# Tuning a nanobody against a winged helix-turn-helix regulator

The target is a winged helix-turn-helix transcriptional regulator from Pseudomonadota.

Target sequence: MKAIAHPLRLKILCVLGEDQVSVQEIVEAVGTSQSNISQHLAILRDKGILSARKDANRVFYRVSDRRTLRLILLMREVFCGIPAPT

Starting nanobody: QVQLVESGGGLVQAGGSLRLSCAASGRYSSLKNAGWFRQAPGKEREFVAAIRLRIGSTYYADSVKGRFTISRDNAKNTVYLQMNSLKPEDTAVYYCAAAESSDSEGERLEEYDYWGQGTQVTVSS

A model of the two together, with the target as the first chain:
């Protein structure tokens, strides 16, 4: 829980959701520097919460920890904002 | 399970603007990515722009960056392409596409499951 108690890391987790998202996309969605995002991604990866995949010159992240994913999905209405259902 | 219908194409003078629309029907909630591709006569279909429908992040081909804007309205199941500062080399049939999954930022044509019929955009000099 401590690894996801940081406001910026919570935003990153909300951006990822159930998807694989590139570092550039995460930077744009969260709205801070790439170096700041990369530091938080490294912390989450080192804790086993995220996994990374390299594709050409890009790096994609996804939530790989099943407990964390369940928390995100449960809390997404409260903490992440809810996109309108389509 | 999803049908896509483009509209908004036409003839415009260089420097002008057009807005393309792509209305989706069917199971819109299954879609993760939408994009625009274009094909000029005698050329391969090429990537123009993509958007992740949930978070709204966008990705553009270098040739259109700064001139074109992709957007979406999930309440209307519609994706848009605002095309500004049009050039004769932008002349092509524009296709809307949508995918239920993506391993990229949306630029890979082979990842798209559904395609519209295309709408012609012609930019005169």
């Amino acid at each position: 829980m401590k690894a996801i108690a940081h406001p910026l890391r919570l935003k990153i987790l909300c951006v990822l959701g159930e998807d694989q998202v590139s570092v550039q996309e995460i930077v744009e969605a969260v709205g801070t520097s790439q170096s700041n995002i990369s530091q938080h991604l490294a912390i989450l990866r080192d804790k086993g919460i995220l996994s990374a995949r390299k594709d050409a010159n890009r790096v994609f992240y996804r939530v790989s920890d099943r407990r964390t994913l369940r928390l995100i999905l449960l809390m997404r209405e409260v903490f992440c904002g809810i996109p309108a259902p389509t | 399970q999803v049908q896509l219908v483009e509209s908004g194409g036409g003839l415009v003078q260089a420097g002008g603007s057009l807005r393309l629309s792509c209305a989706a029907s069917g199971r819109y909630s299954s879609l993760k990515n939408a994009g625009w591709f274009r094909q000029a006569p005698g050329k391969e279909r090429e990537f123009v722009a993509a958007i992740r429908l949930r978070i709204g992040s966008t990705y553009y081909a270098d040739s259109v960056k700064g001139r074109f804007t992709i957007s979406r309205d999930n309440a209307k199941n519609t994706v848009y392409l605002q095309m500004n500062s049009l050039k004769p080399e932008d002349t092509a049939v524009y296709y809307c596409a949508a995918a239920e999954s993506s391993d990229s930022e949306g630029e890979r044509l082979e990842e798209y499951d559904y395609w519209g019929q295309g709408t012609q955009v012609t930019v005169s000099s």

Every structure and every change in binding described here is a computational prediction, with no measurement behind it.

## Salt bridges from CDR3 and CDR2

The first variant, E107D in the nanobody's CDR3 (residues are numbered sequentially along each chain), ranks far worse than the starting design. E107 forms a salt bridge with the target's R58. Aspartate keeps the negative charge but is one methylene group shorter, and with it the nanobody can no longer be placed reliably on the target. The salt bridge may need the full reach of glutamate, though such an uncertain structure cannot confirm that. The starting design remains the current lead.

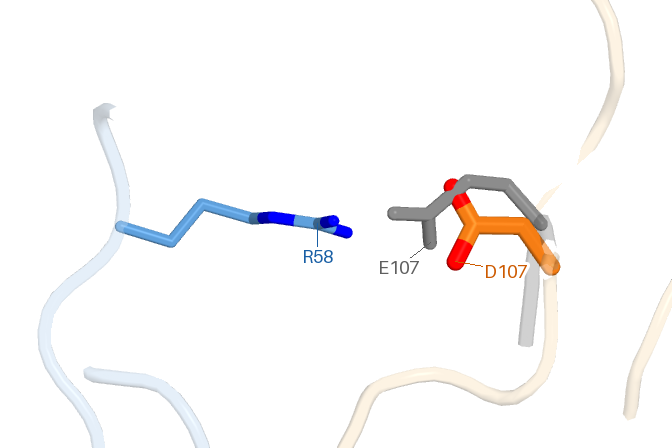
E107D beside the target's R58, with the old side chain in gray, the new one in orange and the target residue in blue. Only one of the repeated predictions is pictured each time, with dashes for its possible hydrogen bonds; the text counts only contacts that most of the models share.

R52K, in CDR2, is expected to give a much weaker binder. R52 donates a hydrogen bond to the backbone of the target's Q20, rests against V21 and E25, and forms a salt bridge with E25. With lysine, the binding geometry becomes uncertain. Arginine ends in a flat guanidinium group that can donate hydrogen bonds in several directions, and lysine's compact amine probably cannot serve both the backbone and the acid in the same way. R52 stays.

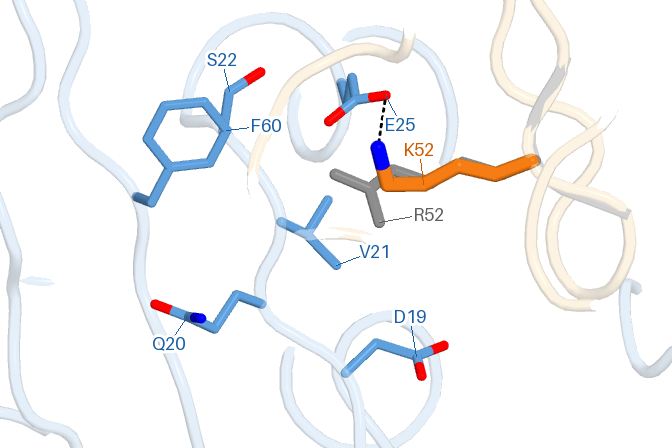
R52K among the target's D19, Q20, V21, S22, E25 and F60.

## The rim of the interface

T58D, also in CDR2, is computed to be unfavorable. T58 only grazes the target's E28, and the aspartate finds no lasting partner on the target. Bringing a negative charge toward a glutamate could explain the penalty, although no direct contact between the two acids appears in the model.

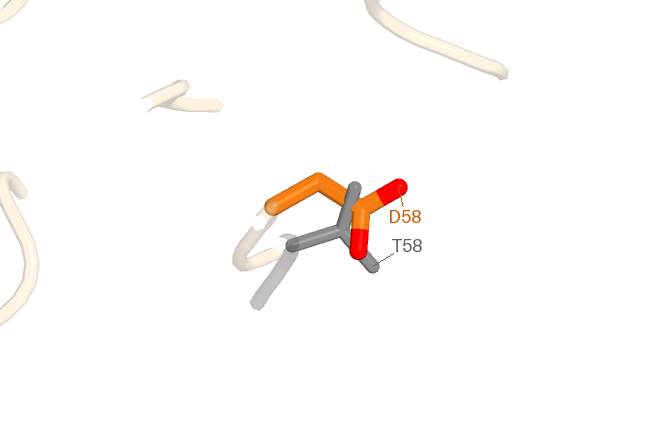
T58D, with no target residue near enough to be drawn.

The CDR3 variant S104Y is a poorer predicted binder than the current lead. S104 makes only glancing contact with the target's R58 and F60. A tyrosine could in principle stack against either, but the variant has no dependable binding mode. The ring may be too large for this part of the loop.

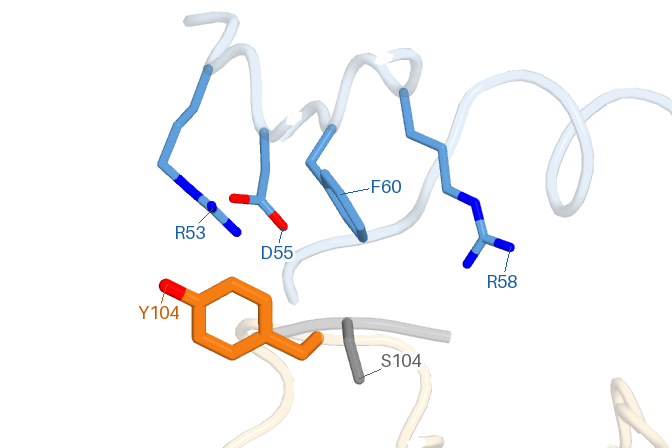
S104Y near the target's R53, D55, R58 and F60.

At the same position, S104G ranks far worse. Glycine removes the side chain of a residue that lightly brushes the target's R58 and F60, and the complex is again poorly defined. So slight a contact hardly accounts for so large a loss, and crowding cannot be the cause here. Serine may instead help set the shape of CDR3, which either extra bulk or extra flexibility could disturb.

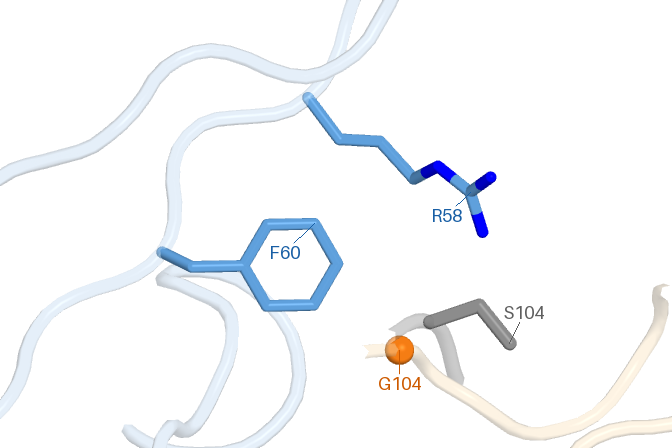
S104G next to the target's R58 and F60.

## CDR3 along the target's strands

R108T is predicted to destabilize the complex severely. The nanobody's R108 forms a salt bridge with the target's D55, while also lying close to the positive charge of the target's R58. Threonine would relieve that repulsion, but it is short and neutral and cannot keep the bridge. No trustworthy arrangement emerges for the variant, which suggests that the pairing with D55 is worth more than the nearby like charge costs.

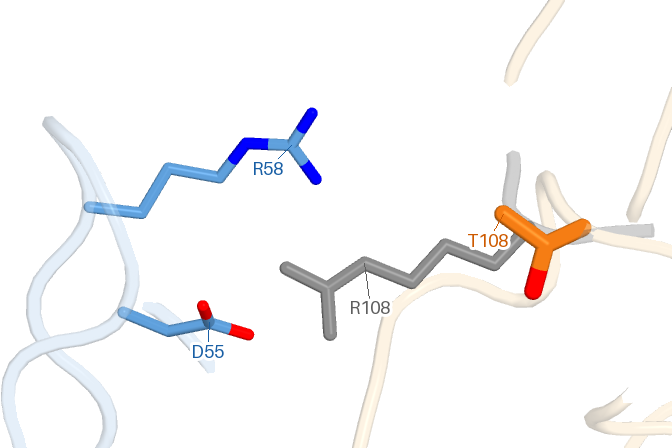
R108T with the target's D55 and R58.

D103I is computed to be strongly unfavorable. D103 makes a hydrogen bond to the target's Q20 and uses its backbone for another to the target's R53. With isoleucine, the nanobody's position is too uncertain to assign new contacts. Isoleucine is nonpolar and branches right beside the main chain, so it may suit these polar surroundings badly or shift the backbone away from R53.

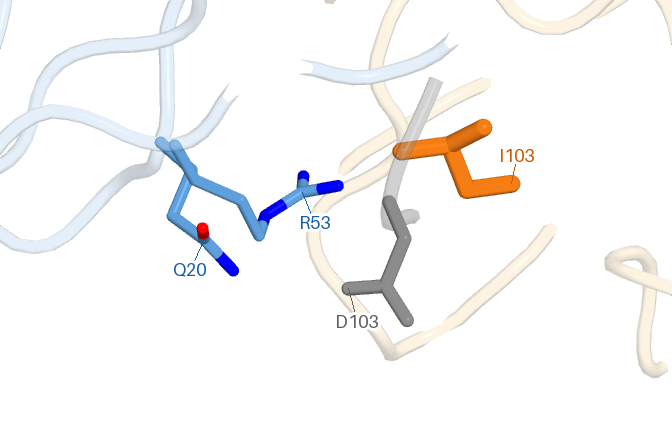
D103I, with the variant laid onto the earlier design's pose, beside the target's Q20 and R53.

With S104M, the nanobody is expected to be a much weaker binder. Methionine is flexible and could plausibly extend serine's faint contact with the target's R58 and F60, yet the model finds no convincing fit. Tyrosine, glycine and methionine all do worse than serine, which is consistent with a need for a small polar residue that supports the loop. The current lead keeps S104.

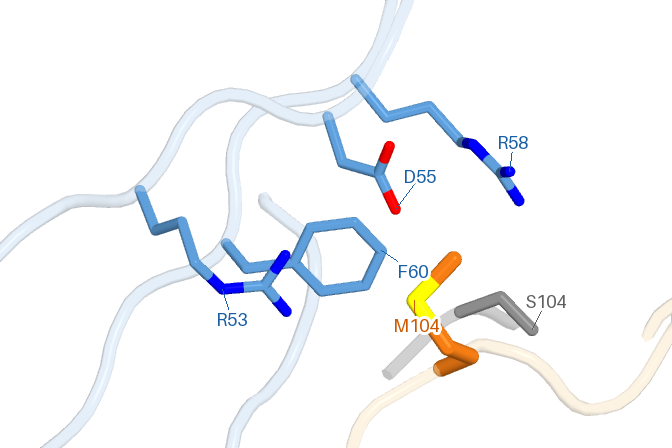
S104M near the target's R53, D55, R58 and F60.

## CDR2 and the end of a target helix

R54V ranks worse than the current lead. The nanobody's R54 hydrogen-bonds to the backbone of the target's C14, V15 and L16, at the end of a helix, and forms a salt bridge with D19 in the loop that follows. Arginine suits such a site, because the C-terminal end of a helix exposes carbonyl oxygens that welcome positively charged donors. Valine's side chain offers neither charge nor donors, and the variant's placement is unreliable.

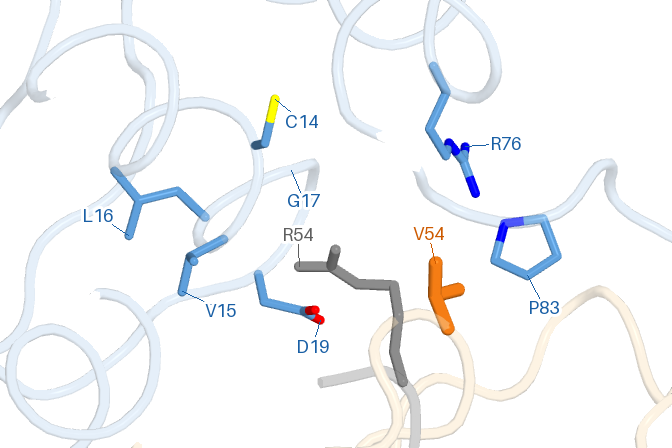
R54V with target residues including C14, V15, L16, G17 and D19.

T58N leaves predicted binding about the same. Threonine's marginal contact with the target's E28 goes, and asparagine makes no consistent contact in its place. Since asparagine is close to aspartate in size and shape, the earlier penalty for T58D probably comes from the charge more than from losing threonine. The mutation is not carried forward.

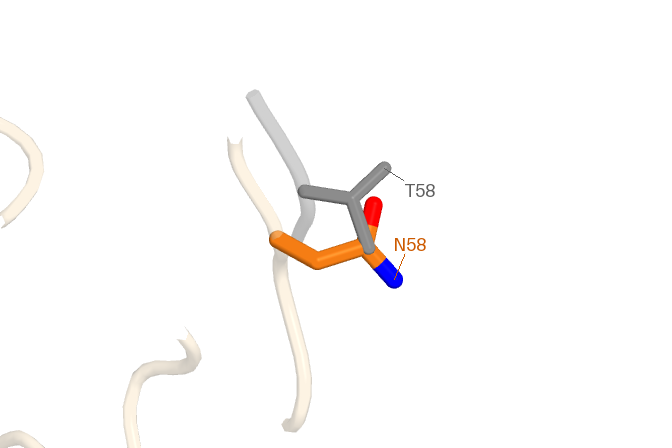
T58N, with no target residue close enough to show.

R54I yields a poorer predicted binder. Isoleucine is a little larger than valine, but its side chain is equally unable to replace arginine's bonds to the target's C14, V15 and L16 or the salt bridge with D19. This complex is also ill defined. Both mutations suggest that hydrophobic surface is no substitute for a long, charged donor at the helix end, and R54 stays.

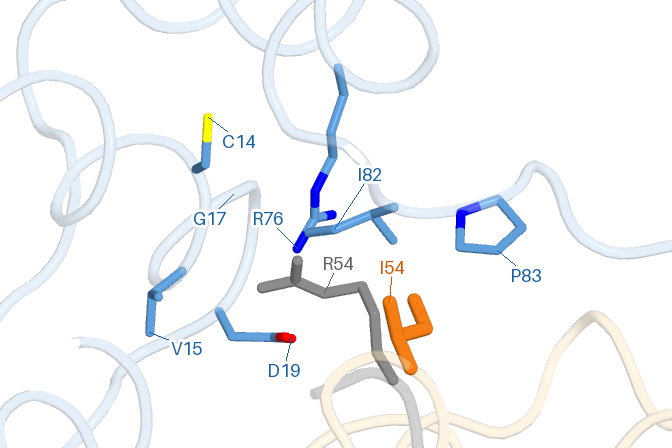
R54I with target residues including C14, V15, G17 and D19.

## CDR3 from base to tip

E111D, toward the base of CDR3, is predicted to destabilize the complex greatly. E111 has no persistent contact with the target, yet shortening it leaves the nanobody without a well-defined binding mode. The contacts do not explain this result, though an effect on the loop's own shape is possible.

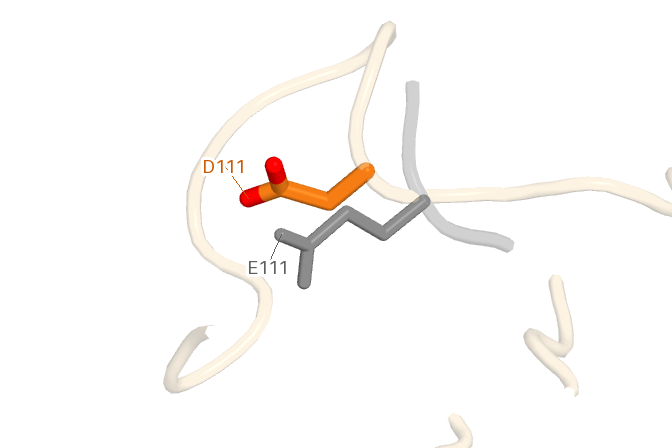
E111D, with no target residue within drawing range.

E105L is computed to be favorable, and this variant becomes the current lead. E105 has a mixed environment on the target: it hydrogen-bonds to S22, forms a salt bridge with R58 and lies against S22, E25 and F60, but its charge sits close to that of E25. Leucine gives up the polar bonds and nestles against R58 and F60. The likely gain comes from removing the repulsion between acids while giving the phenylalanine ring a nonpolar neighbor.

The rest of the interface adjusts as well. The nanobody's I55 and Y59 come to rest against the target's E25, with Y59 adding a hydrogen bond to it. The nanobody's R52 loses touch with the target's V21, and its R108 is no longer close to the target's R58. Any of these shifts may contribute to the outcome.

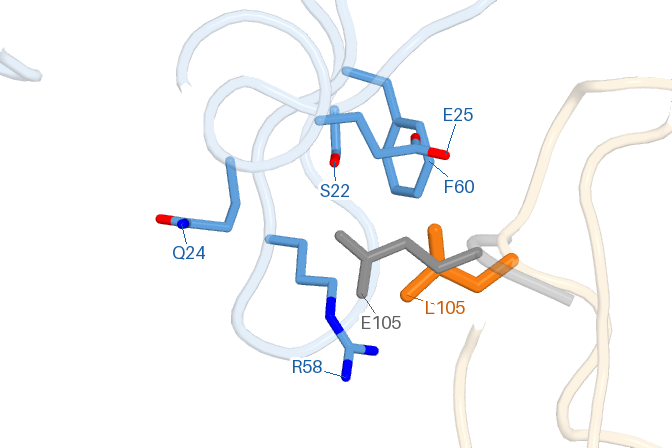
E105L among the target's S22, Q24, E25, R58 and F60.

Made on top of E105L, R108G ranks worse. In the current lead, R108 keeps its salt bridge with the target's D55 without the nearby like charge, whereas glycine holds no stable contact with the target. Added loop flexibility may play a part, but the loss of that bridge is the simplest explanation covering both glycine and threonine. R108 is retained.

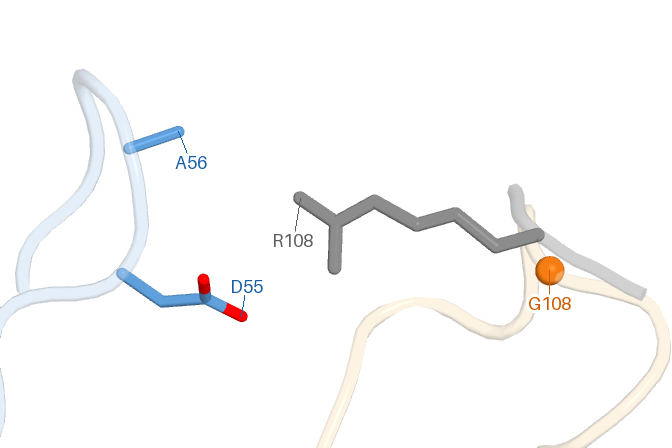
R108G beside the target's D55 and A56.

D103Q gives a better predicted binder and joins E105L in the current lead. Glutamine keeps the backbone hydrogen bond to the target's R53 but drops aspartate's hydrogen bond to Q20, so that bond appears dispensable in this background. Elsewhere, the nanobody's Y59 switches its hydrogen bond from the target's E25 to R58. Both I55 and Y59 lose contact with E25, while the nanobody's L105 now leans against it.

The benefit may come from this rearrangement, or from removing a negative charge near the target loop that carries E18 and D19. Unlike isoleucine, glutamine is polar and unbranched near the backbone, although isoleucine was tested without E105L and the comparison is imperfect.

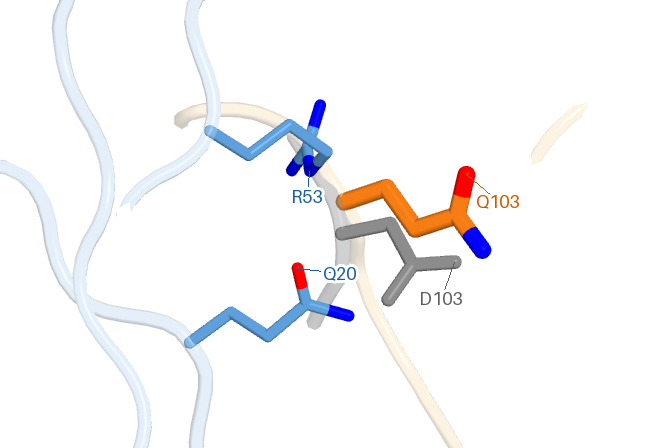
D103Q with the target's Q20 and R53.

Q103R is predicted to stabilize the complex further, and arginine replaces glutamine in the current lead. The backbone hydrogen bond to the target's R53 persists, and the new residue also lies against R53 despite their like charges. Next door, the nanobody's S102 gains contact with the target's D19 and a hydrogen bond to the backbone of Q20.

Two arginines can sit together because their long chains and flat ends offer contact surface, while water screens some of the repulsion. Here the added packing and the closer fit of S102 appear to outweigh the electrostatic cost.

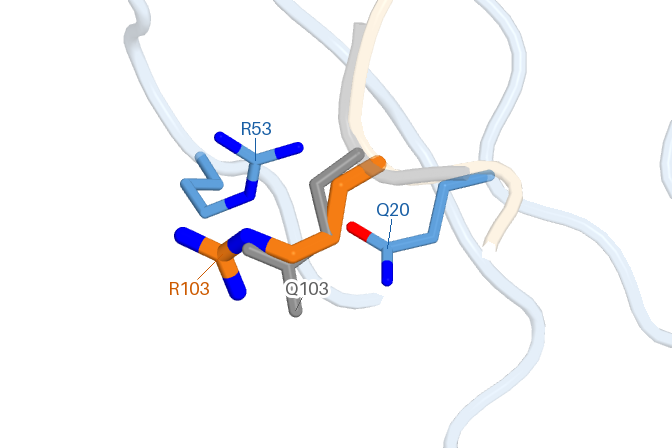
Q103R with the target's Q20 and R53.

## CDR1

Y28I ranks about level with the current lead. Neither tyrosine nor isoleucine keeps up a contact with the target from this CDR1 position. The nanobody's K32 picks up a hydrogen bond to the backbone of the target's E18, but that brings no clear predicted benefit, so the mutation is not kept.

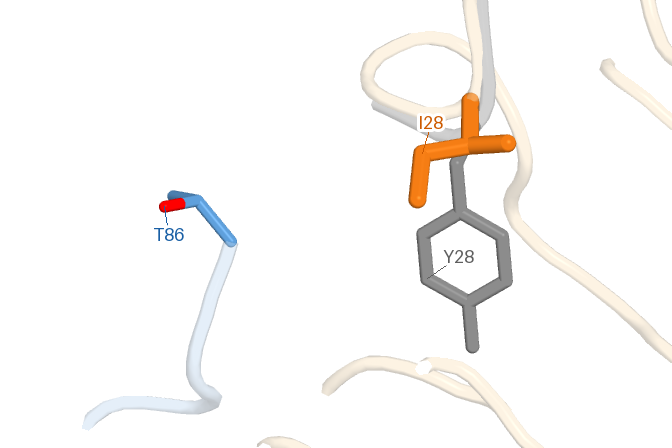
Y28I with the target's T86.

## The whole interface

The best design overall carries D103R+E105L, with position 103 reached by way of glutamine. It ranks far better than the starting nanobody, and its interface is predicted with confidence.

Final nanobody: QVQLVESGGGLVQAGGSLRLSCAASGRYSSLKNAGWFRQAPGKEREFVAAIRLRIGSTYYADSVKGRFTISRDNAKNTVYLQMNSLKPEDTAVYYCAAAESSRSLGERLEEYDYWGQGTQVTVSS

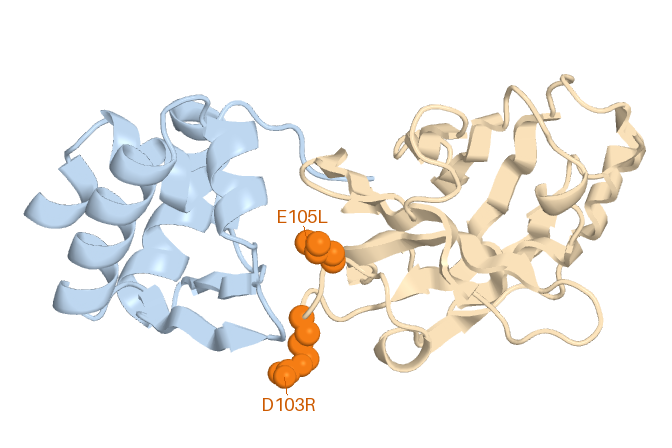
The final complex, with the target in pale blue, the nanobody in pale orange and the side chains changed by D103R+E105L as orange spheres.

The predictions favor a binder that grips the target's stretch from C14 to E25 with long, positive side chains. In CDR2, arginine at 54 caps the target's helix end and pairs with D19, while arginine at 52 links the Q20 backbone to E25. Branched hydrophobic residues do worse at 54, and even lysine falls far short at 52. The nanobody's K32, S57, Y59 and S102 add polar bonds to the target's D19, E25, R58 and Q20 respectively, though no variant tests them directly.

Along the target's strands, the predictions favor glutamate at nanobody position 107 for the target's R58, and arginine at 108 for its D55. Position 105 does better with leucine than with an acid, lying against the target's E25, R58 and F60. Position 103 prefers a long polar side chain, with arginine the best of those tried, while its backbone stays bonded to the target's R53.

The changes to avoid are shortening or removing the charged side chains at nanobody positions 52, 54, 107 and 108, and placing an acid at 58. The predictions also favor leaving the nanobody's S104 and E111 alone: they make little or no contact with the target, yet every replacement tried is computed to weaken binding.